Designing a minibinder against a Peregrinibacteria ACT domain-containing protein

The site on this ACT domain-containing protein, from unclassified Candidatus Peregrinibacteria, posed a mixed chemical problem. Its strands, helices and loops placed oily side chains beside acidic and basic ones, so a binder had to cover nonpolar surface while compensating any polar group that it stripped of water. All structures and outcomes described here were predicted by a model, and none was tested experimentally.

Target sequence: MATDIYTNELLDKQHSLRYIMILAKNVVGILNRIASLMRRKRYNMEEVSVSFDNNNRAHILLAVDGRLIDVQHLINLFMKLHDVFEAYDATFQNEKLYNAFYVLEKNEKSFKEYPKDTVRIVKVNGSYKGIFMVPLEETTEFLKFLRSRGSDYEHRLLSLI

Starting binder, 67 residues: DNDTRIWVTFRFEPNYIKADILIMSDDSIKIKTFYFDIDPDDDFDFDVYQYEEGDKLRPSVTIRKRN

The predicted pose of the binder on its target:
């Protein structure tokens, strides 16, 4: 299957992403302090995913363009923020980091043609939404498949930590 | 709801912010998506925290334009 120029740029962007995990206190304003720091440095946040663990700590997973941002310097700045317990580069320690893909198909059996199994299929207005949990390191390959098939998809960064 | 987990995800585009709230349990997945139009020069405050209301976990999600 041929890969067009737009798809190549999308895949290059995905490949350039770096992921910072921030473990912080679950308090009002915690995300805003992180966002304010990013704004002061004029660093773009590509995506932010916030979840919470059983100890009521916030897990803030931040995706940035590693071509544009000094990730280690940024991590050092986060560690100085009030109520931040840890911050680290999660790009290469990503066993519990995923992209959740939501894919629409008219036929439920079409999901059998995918290189991964769905974790859930939900019926939506006469179509089917297949949910795939794709490890971060496999995201580029899955995106390539979706693009070549012309799938109707969306995705979200998730942490299962 | 002891098996319920909440994710709030923001994706930042030049002219809008896409916010998703994903609530997942053993027997359900709920996804709510919100779009917030922005001017590229606008500054925003963002806030997310989780709180208990009775025996249920609930997210608090705020997006506010800065003056």
């Amino acid at each position: 299957m041929a890969t067009d120029i737009y798809t190549n740029e999308l895949l290059d962007k995905q490949h350039s992403l770096r992921y910072i995990m921030i473990l912080a206190k679950n308090v009002v304003g915690i995300l805003n302090r992180i966002a304010s720091l990013m704004r002061r440095k004029r660093y773009n946040m590509e995506e932010v995913s916030v979840s919470f663990d059983n100890n009521n700590r916030a897990h803030i997973l931040l995706a940035v363009d590693g071509r544009l941002i000094d990730v280690q310097h940024l991590i050092n700045l986060f560690m100085k923020l009030h109520d931040v317990f840890e911050a680290y580069d999660a790009t290469f320690q990503n066993e519990k980091l995923y992209n959740a893909f939501y894919v629409l198909e008219k036929n439920e059996k079409s999901f059998k043609e995918y290189p991964k199994d769905t974790v859930r299929i939900v019926k939506v207005n006469g179509s089917y939404k297949g949910i795939f949990m794709v490890p971060l390191e496999e995201t580029t390959e899955f995106l390539k498949f979706l693009r070549s098939r012309g799938s109707d998809y969306e995705h979200r960064l998730l942490s299962l930590i | 709801d002891n098996d319920t987990r909440i994710w709030v995800t923001f994706r930042f585009e030049p002219n809008y912010i896409k916010a998703d709230i994903l609530i997942m349990s053993d027997d359900s997945i709920k996804i709510k998506t919100f779009y917030f139009d922005i001017d590229p020069d606008d500054d925003f405050d963002f806030d997310v925290y989780q709180y208990e209301e009775g025996d249920k976990l609930r997210p608090s999600v705020t997006i506010r334009k800065r003056n």

Each design was made from, and compared with, the best binder so far, called the template. Replacements were carried forward only when a design ranked higher.

S28K+I31L ranked about the same as the starting template. In the binder's third strand, Lys28 only grazed target Arg120, as serine had, and Leu31 took over isoleucine's contact with target Tyr102.

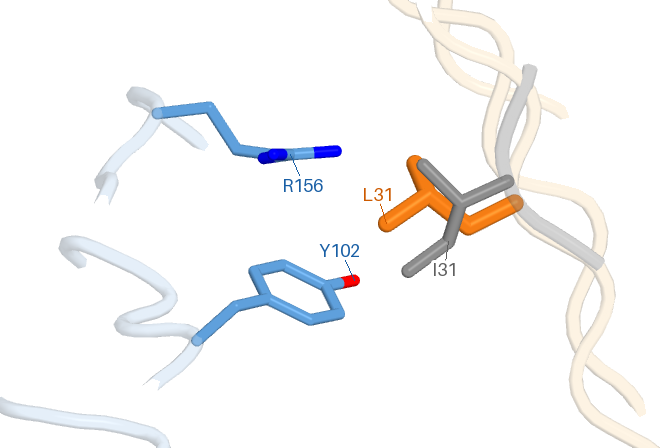
I31L is shown near target Tyr102 and Arg156, with the old side chain gray, the new one orange and target residues blue. Each close-up shows one of several predicted models, with close polar atoms joined by dashes; only those that persist from model to model count as bonds in the text.

V8K+V48I ranked far lower. In the template, binder Val8 paired its backbone with target Val50, while binder Val48 lay against target Leu31, Val50 and Phe52. The model could not place the new binder reliably, so a misplaced charge or crowding of this hydrophobic patch remained only possible explanations.

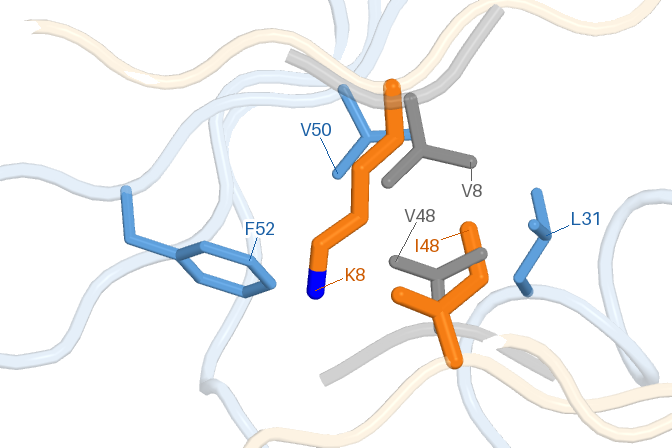
V48I and V8K are shown with target Leu31, Val50 and Phe52.

With R11E+D45G, predicted binding was much weaker. Arg11, in the binder's first strand, had formed a salt bridge with target Glu47 and hydrogen bonds with target His155, whereas Glu11 paired with target Arg156. In the fourth strand, Gly45 kept little of aspartate's contact with target Asn32. Either the charge reversal or glycine's flexibility could have been costly.

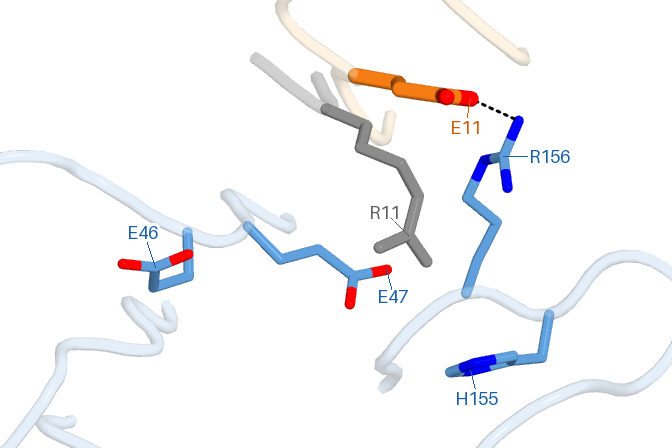
R11E is shown with target Glu46, Glu47, His155 and Arg156.

W7D+D45I ranked lower. Binder Trp7 had spread across target Ser51, Leu158 and Leu160 and hydrogen-bonded to the backbone of Ser159, but Asp7 reached only Leu158. Binder Ile45 still touched target Asn32, making the missing indole ring the likelier cause.

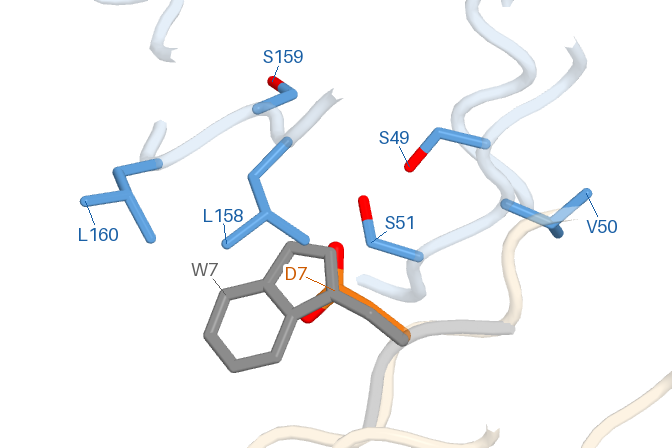
W7D is shown with target Ser51, Leu158, Ser159 and Leu160.

K18I+D20T ranked higher and became the template. In the binder's second strand, Lys18 had formed a salt bridge with target Glu154 but also sat near the positive charge of target Arg156. Ile18 gave up both interactions and merely brushed the arginine. Binder Thr20 still lay against Arg156, with a hydrogen bond in place of aspartate's salt bridge. Relief of repulsion, or the preference of beta-branched residues for strands, may have outweighed the lost ion pairs.

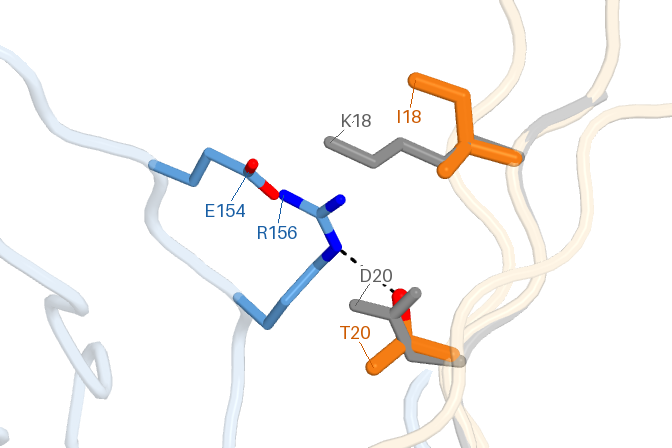
D20T and K18I are shown with target Glu154 and Arg156.

By the model, D43E+R66E was less likely to bind. In the binder's loops, Glu43 added a salt bridge to an existing contact with target Arg39, and Glu66 removed a positive charge near that arginine while losing most contact with it. The charge changes looked favorable, so the contacts did not readily explain the decline.

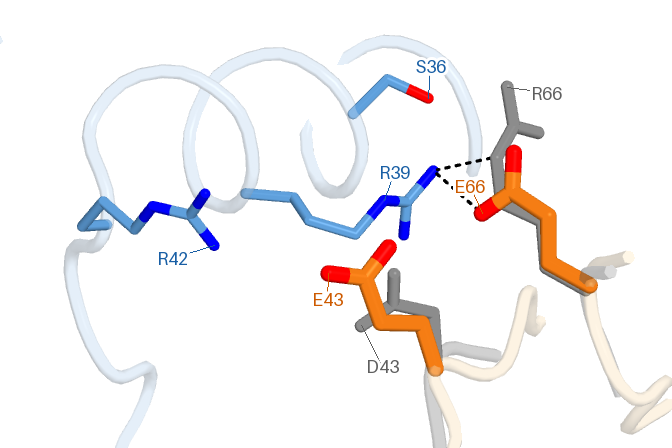
D43E and R66E are shown with target Ser36, Arg39 and Arg42.

T9Q+I29E weakened predicted binding. Binder Gln9 hydrogen-bonded to target Glu47 but lost threonine's bond to the backbone of target Leu157, and binder Arg11 lost its salt bridge to Glu47, perhaps through competition. Binder Glu29 traded a hydrophobic contact with target Ile131 for a salt bridge with target Arg120.

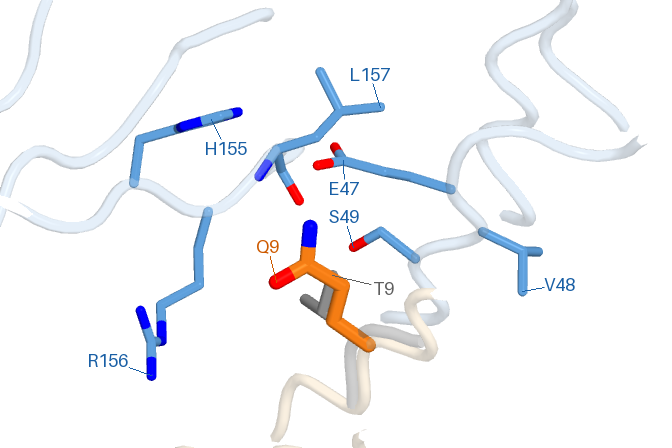
T9Q is shown with target Glu47, Arg156 and Leu157.

T9S+F46V left the ranking essentially unchanged and was not kept. Binder Ser9 stayed against target Arg156 and met Ser49, giving up threonine's contacts with target Glu47 and Leu157. Binder Val46 preserved phenylalanine's contact with target Leu31 and its backbone hydrogen bonds to target Asn32, suggesting that an aromatic ring was dispensable there.

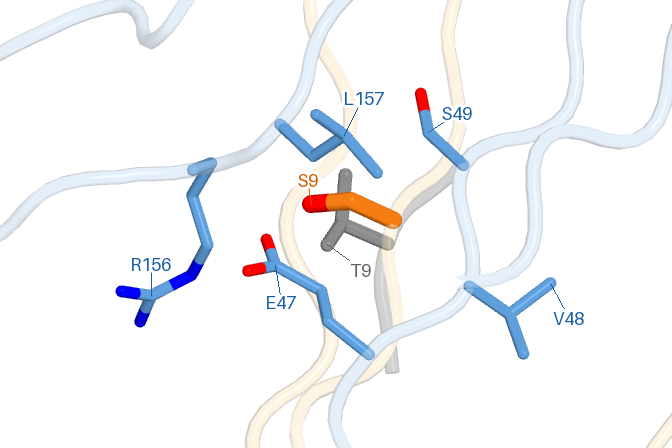
T9S is shown with target Glu47, Ser49, Arg156 and Leu157.

D47A+R66F ranked far below the template. Binder Asp47 had nestled against the target loop at Val28 and Gly29, hydrogen-bonding to the Gly29 backbone, while Ala47 held no lasting contact. Binder Phe66 left target Arg39 and only skimmed Asn32. A carboxylate suits exposed backbone amides, so its removal plausibly loosened the grip on this loop.

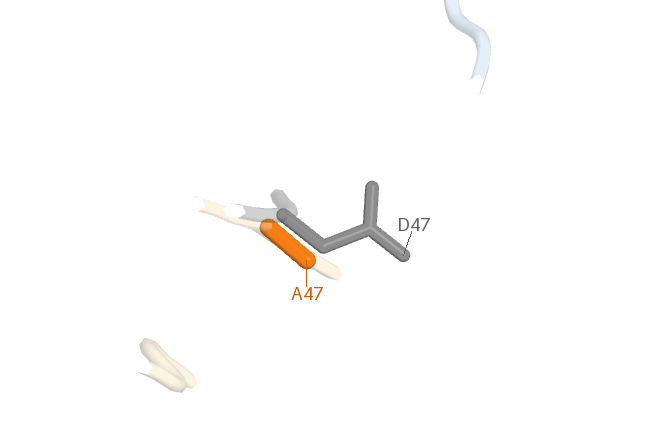
D47A is shown with the old binder laid onto the new pose and no target residue close enough to draw.

Predicted binding was weaker with I6L+F10L. In the binder's first strand, Leu6 made firmer contact with target Phe52 than isoleucine had. Leu10 kept the backbone pairing with target Val48 but no longer reached target Leu31, which may have required phenylalanine's longer side chain.

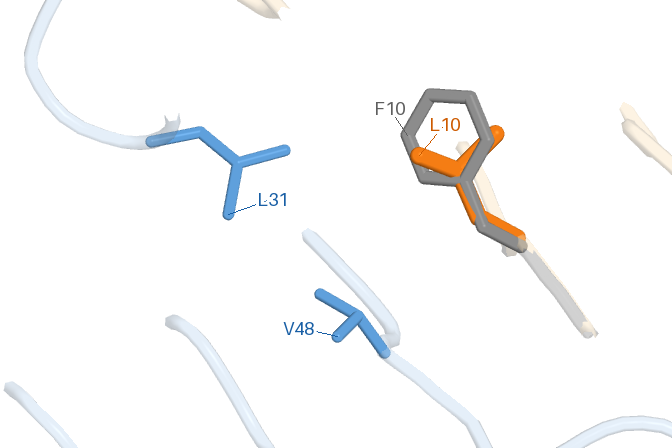
F10L is shown with target Leu31 and Val48.

S25T+Y49I was much less likely to bind, by the model. Binder Thr25, like serine, scarcely met target Arg120, and binder Ile49 kept tyrosine's contact with target Val28 while adding Val27. These local contacts did not explain so large a fall, although binder Arg5 and Thr9 lost hydrogen bonds to the target backbone at Phe52 and Leu157.

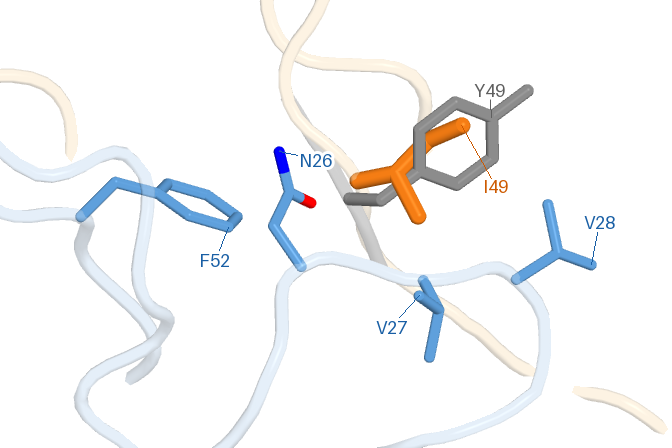
Y49I is shown with target Asn26, Val27, Val28 and Phe52.

R5K+R11L ranked lower. Binder Lys5 kept arginine's hydrogen bond to the target backbone at Phe52 but not at Ile161. Binder Leu11 rested against target Glu47 and Arg156, unable to supply the former salt bridge or the hydrogen bonds to target His155. Removing a like charge near Arg156 apparently did not repay these losses.

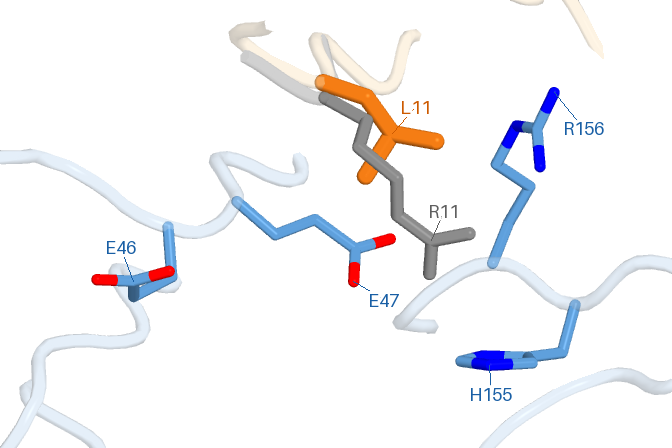
R11L is shown with target Glu46, Glu47, His155 and Arg156.

V8S+F12V made predicted binding far weaker. Binder Ser8 retained the backbone pairing with target Val50. Binder Phe12 had covered target Met45 and Val48 and paired with the Glu46 backbone, whereas Val12 hardly reached the surface. Lost hydrophobic burial and serine's weaker preference for strands could both have contributed.

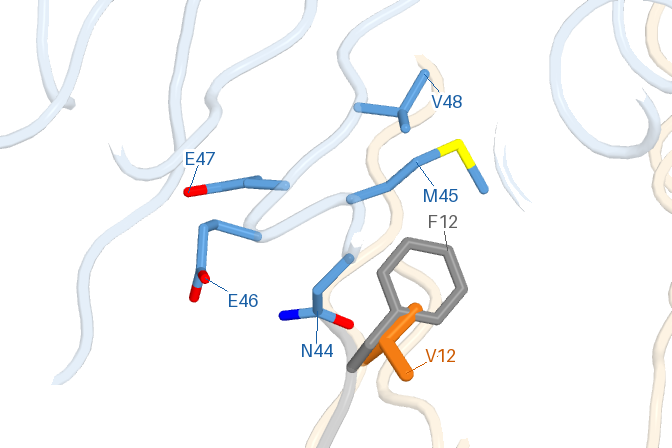
F12V is shown with target Asn44, Met45, Glu46 and Val48.

F12L+F46V ranked far lower. Binder Leu12 touched target Met45 but lost Val48 and the Glu46 backbone bond, while binder Val46 still met target Leu31 and Asn32. Because F46V had been tolerated alongside T9S, suspicion fell on F12L, or on removing both rings together.

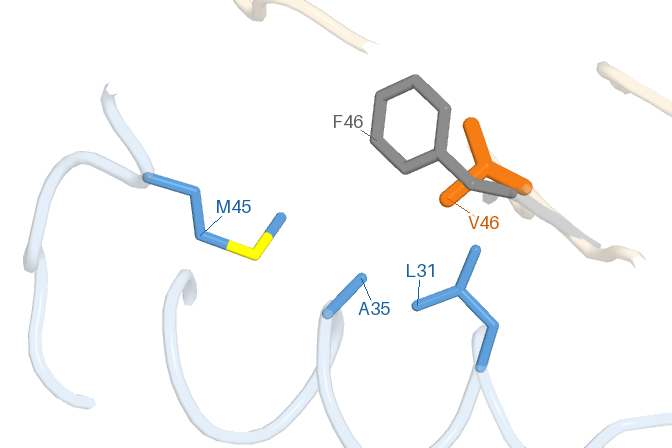
F46V is shown with target Leu31, Ala35 and Met45.

For I6K+Q50L, predicted binding was much weaker. Binder Lys6, like isoleucine, made only glancing contact with the target strand from Val50 to Phe52. Binder Leu50 kept the contacts with target Asn26 and Phe52 but lost glutamine's hydrogen bond to target Asn56. These small changes explained little, though a charge beside that largely nonpolar stretch may have been unfavorable.

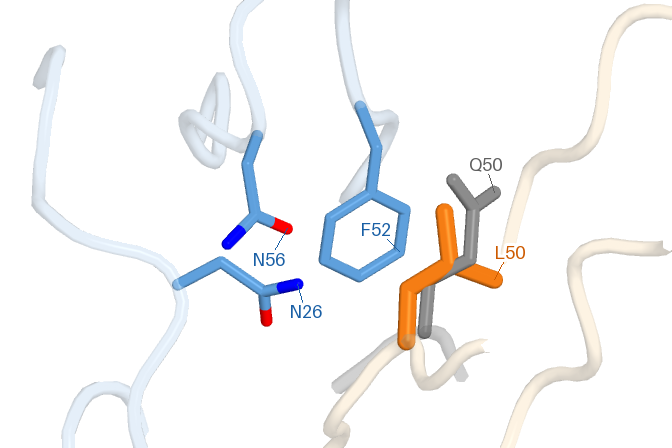
Q50L is shown with target Asn26, Phe52 and Asn56.

F44Y+F46I strengthened predicted binding and became the template. In the binder's fourth strand, Phe44 had lacked a steady contact, whereas Tyr44 hydrogen-bonded to target Arg39 through its backbone. Ile46 kept the contact with target Leu31 and the backbone pairing with Asn32, and also reached Ala35. A branched aliphatic side chain may have seated the strand better against this helix, but neither replacement was tested alone.

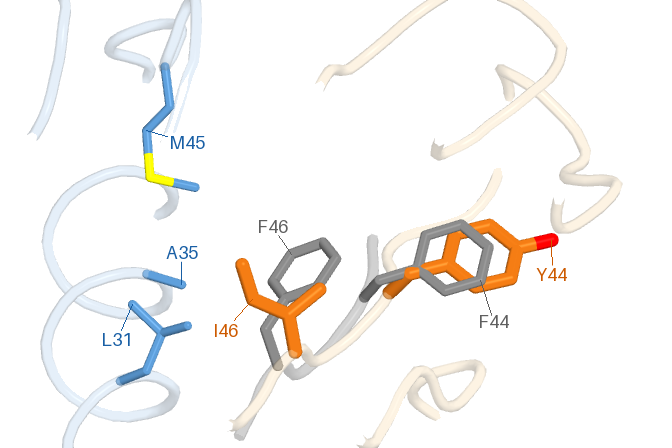
F46I and F44Y are shown with target Leu31, Ala35 and Met45.

The model rated W7S+L22I less likely to bind. Binder Ser7 hydrogen-bonded to target Ser49 but surrendered tryptophan's contacts with target Ser51 and Leu158 through Leu160. Binder Ile22 engaged Leu158 more closely than leucine had, while binder Arg5 lost hydrogen bonds to the target's C-terminal backbone. The broad indole surface again seemed hard to replace.

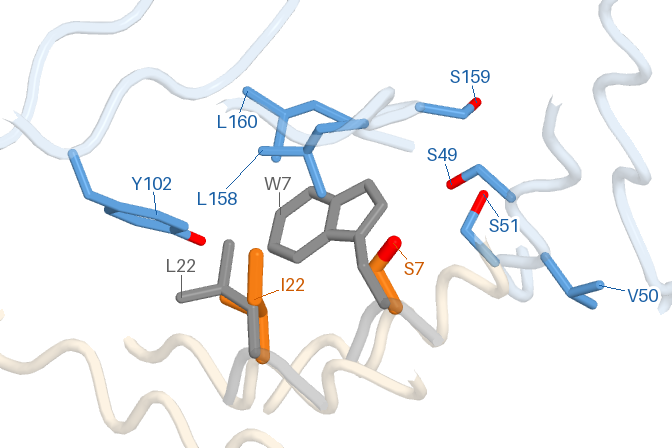
W7S and L22I are shown with target Ser49, Ser51, Tyr102, Leu158 and Leu160.

D45Q+D47H ranked much lower. Binder Gln45 stayed against target Asn32 but lacked aspartate's salt bridge to target Arg39. Binder Asp47 had hydrogen-bonded to the target backbone at Gly29 and Leu31, whereas His47 only grazed Val28. The acids probably complemented the arginine and the exposed amides at the start of the helix.

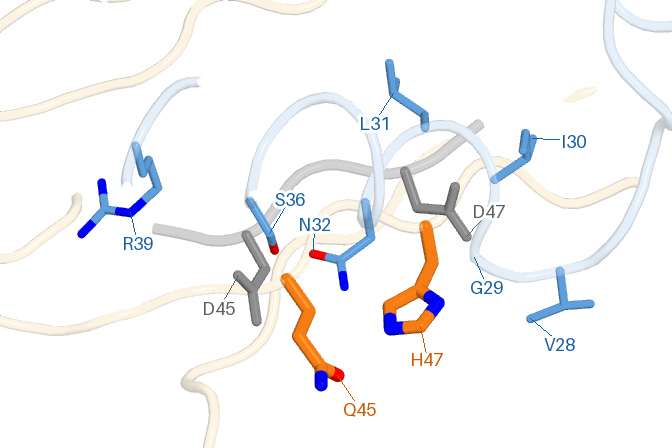
D47H and D45Q are shown with target Val28, Gly29, Leu31, Asn32 and Arg39.

With F10Y+I46K, predicted binding was far weaker. Binder Tyr10 kept its contact with target Leu31 and its backbone bond to target Val48, but lost side-chain contact with that valine. Binder Lys46 held none of isoleucine's contacts with target Leu31, Asn32 and Ala35. Both replacements brought polar groups toward a hydrophobic patch, and the charged lysine was probably the more disruptive.

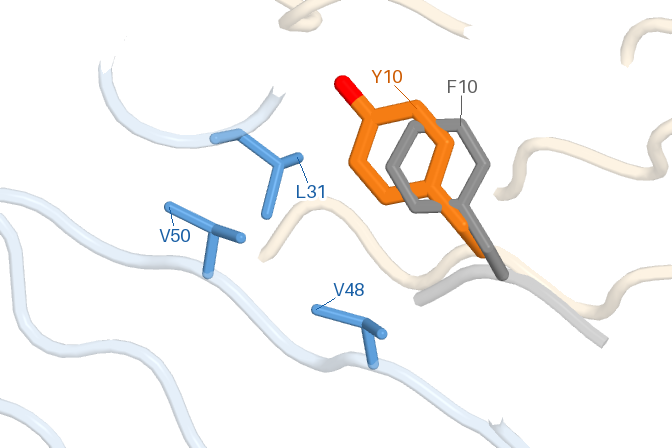
F10Y is shown with target Leu31, Val48 and Val50.

The best design overall carried K18I+D20T+F44Y+F46I. It ranked far higher than the starting binder, and its interface was predicted with confidence.

Final sequence: DNDTRIWVTFRFEPNYIIATILIMSDDSIKIKTFYFDIDPDDDYDIDVYQYEEGDKLRPSVTIRKRN

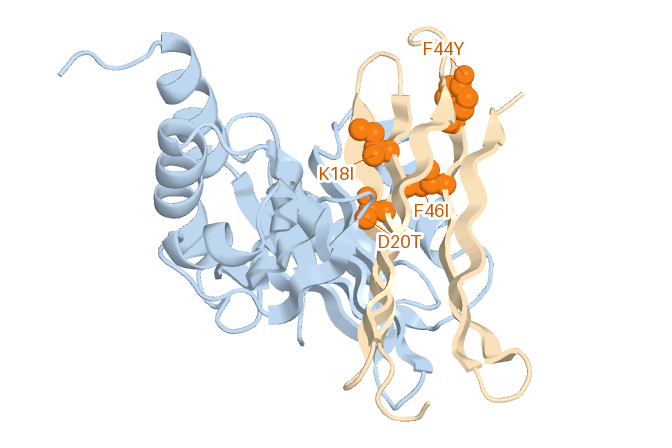
The whole final complex is shown with the target pale blue, the binder pale orange and the side chains that differ from the start as orange spheres.

The predictions favored a binder whose first and fourth strands carried most of the interface. The first paired its backbone with target Val48 and Val50 and did best with large aromatic side chains: Trp7 over target Leu158 and Leu160, Phe10 against target Leu31, and Phe12 over target Met45 and Val48. Between them, the model preferred a small hydroxyl-bearing residue at binder position 9 and arginine at position 11, facing target Glu47 and His155.

In the fourth strand, the predictions favored a hydrophobic residue at position 46 against target Leu31 and Ala35, best as isoleucine together with binder Tyr44. Aspartates flanked it, at 45 for target Arg39 and at 47 for the target backbone around Gly29. Near target Arg156, the uncharged binder pair Ile18 and Thr20 was preferred. Designs that shrank the first-strand aromatics, removed binder Arg11 or Asp47, or put lysine at binder position 6, 8 or 46 all ranked lower, and an added salt bridge was no guarantee of improvement. Because the replacements came in pairs, these preferences for individual positions remained inferences.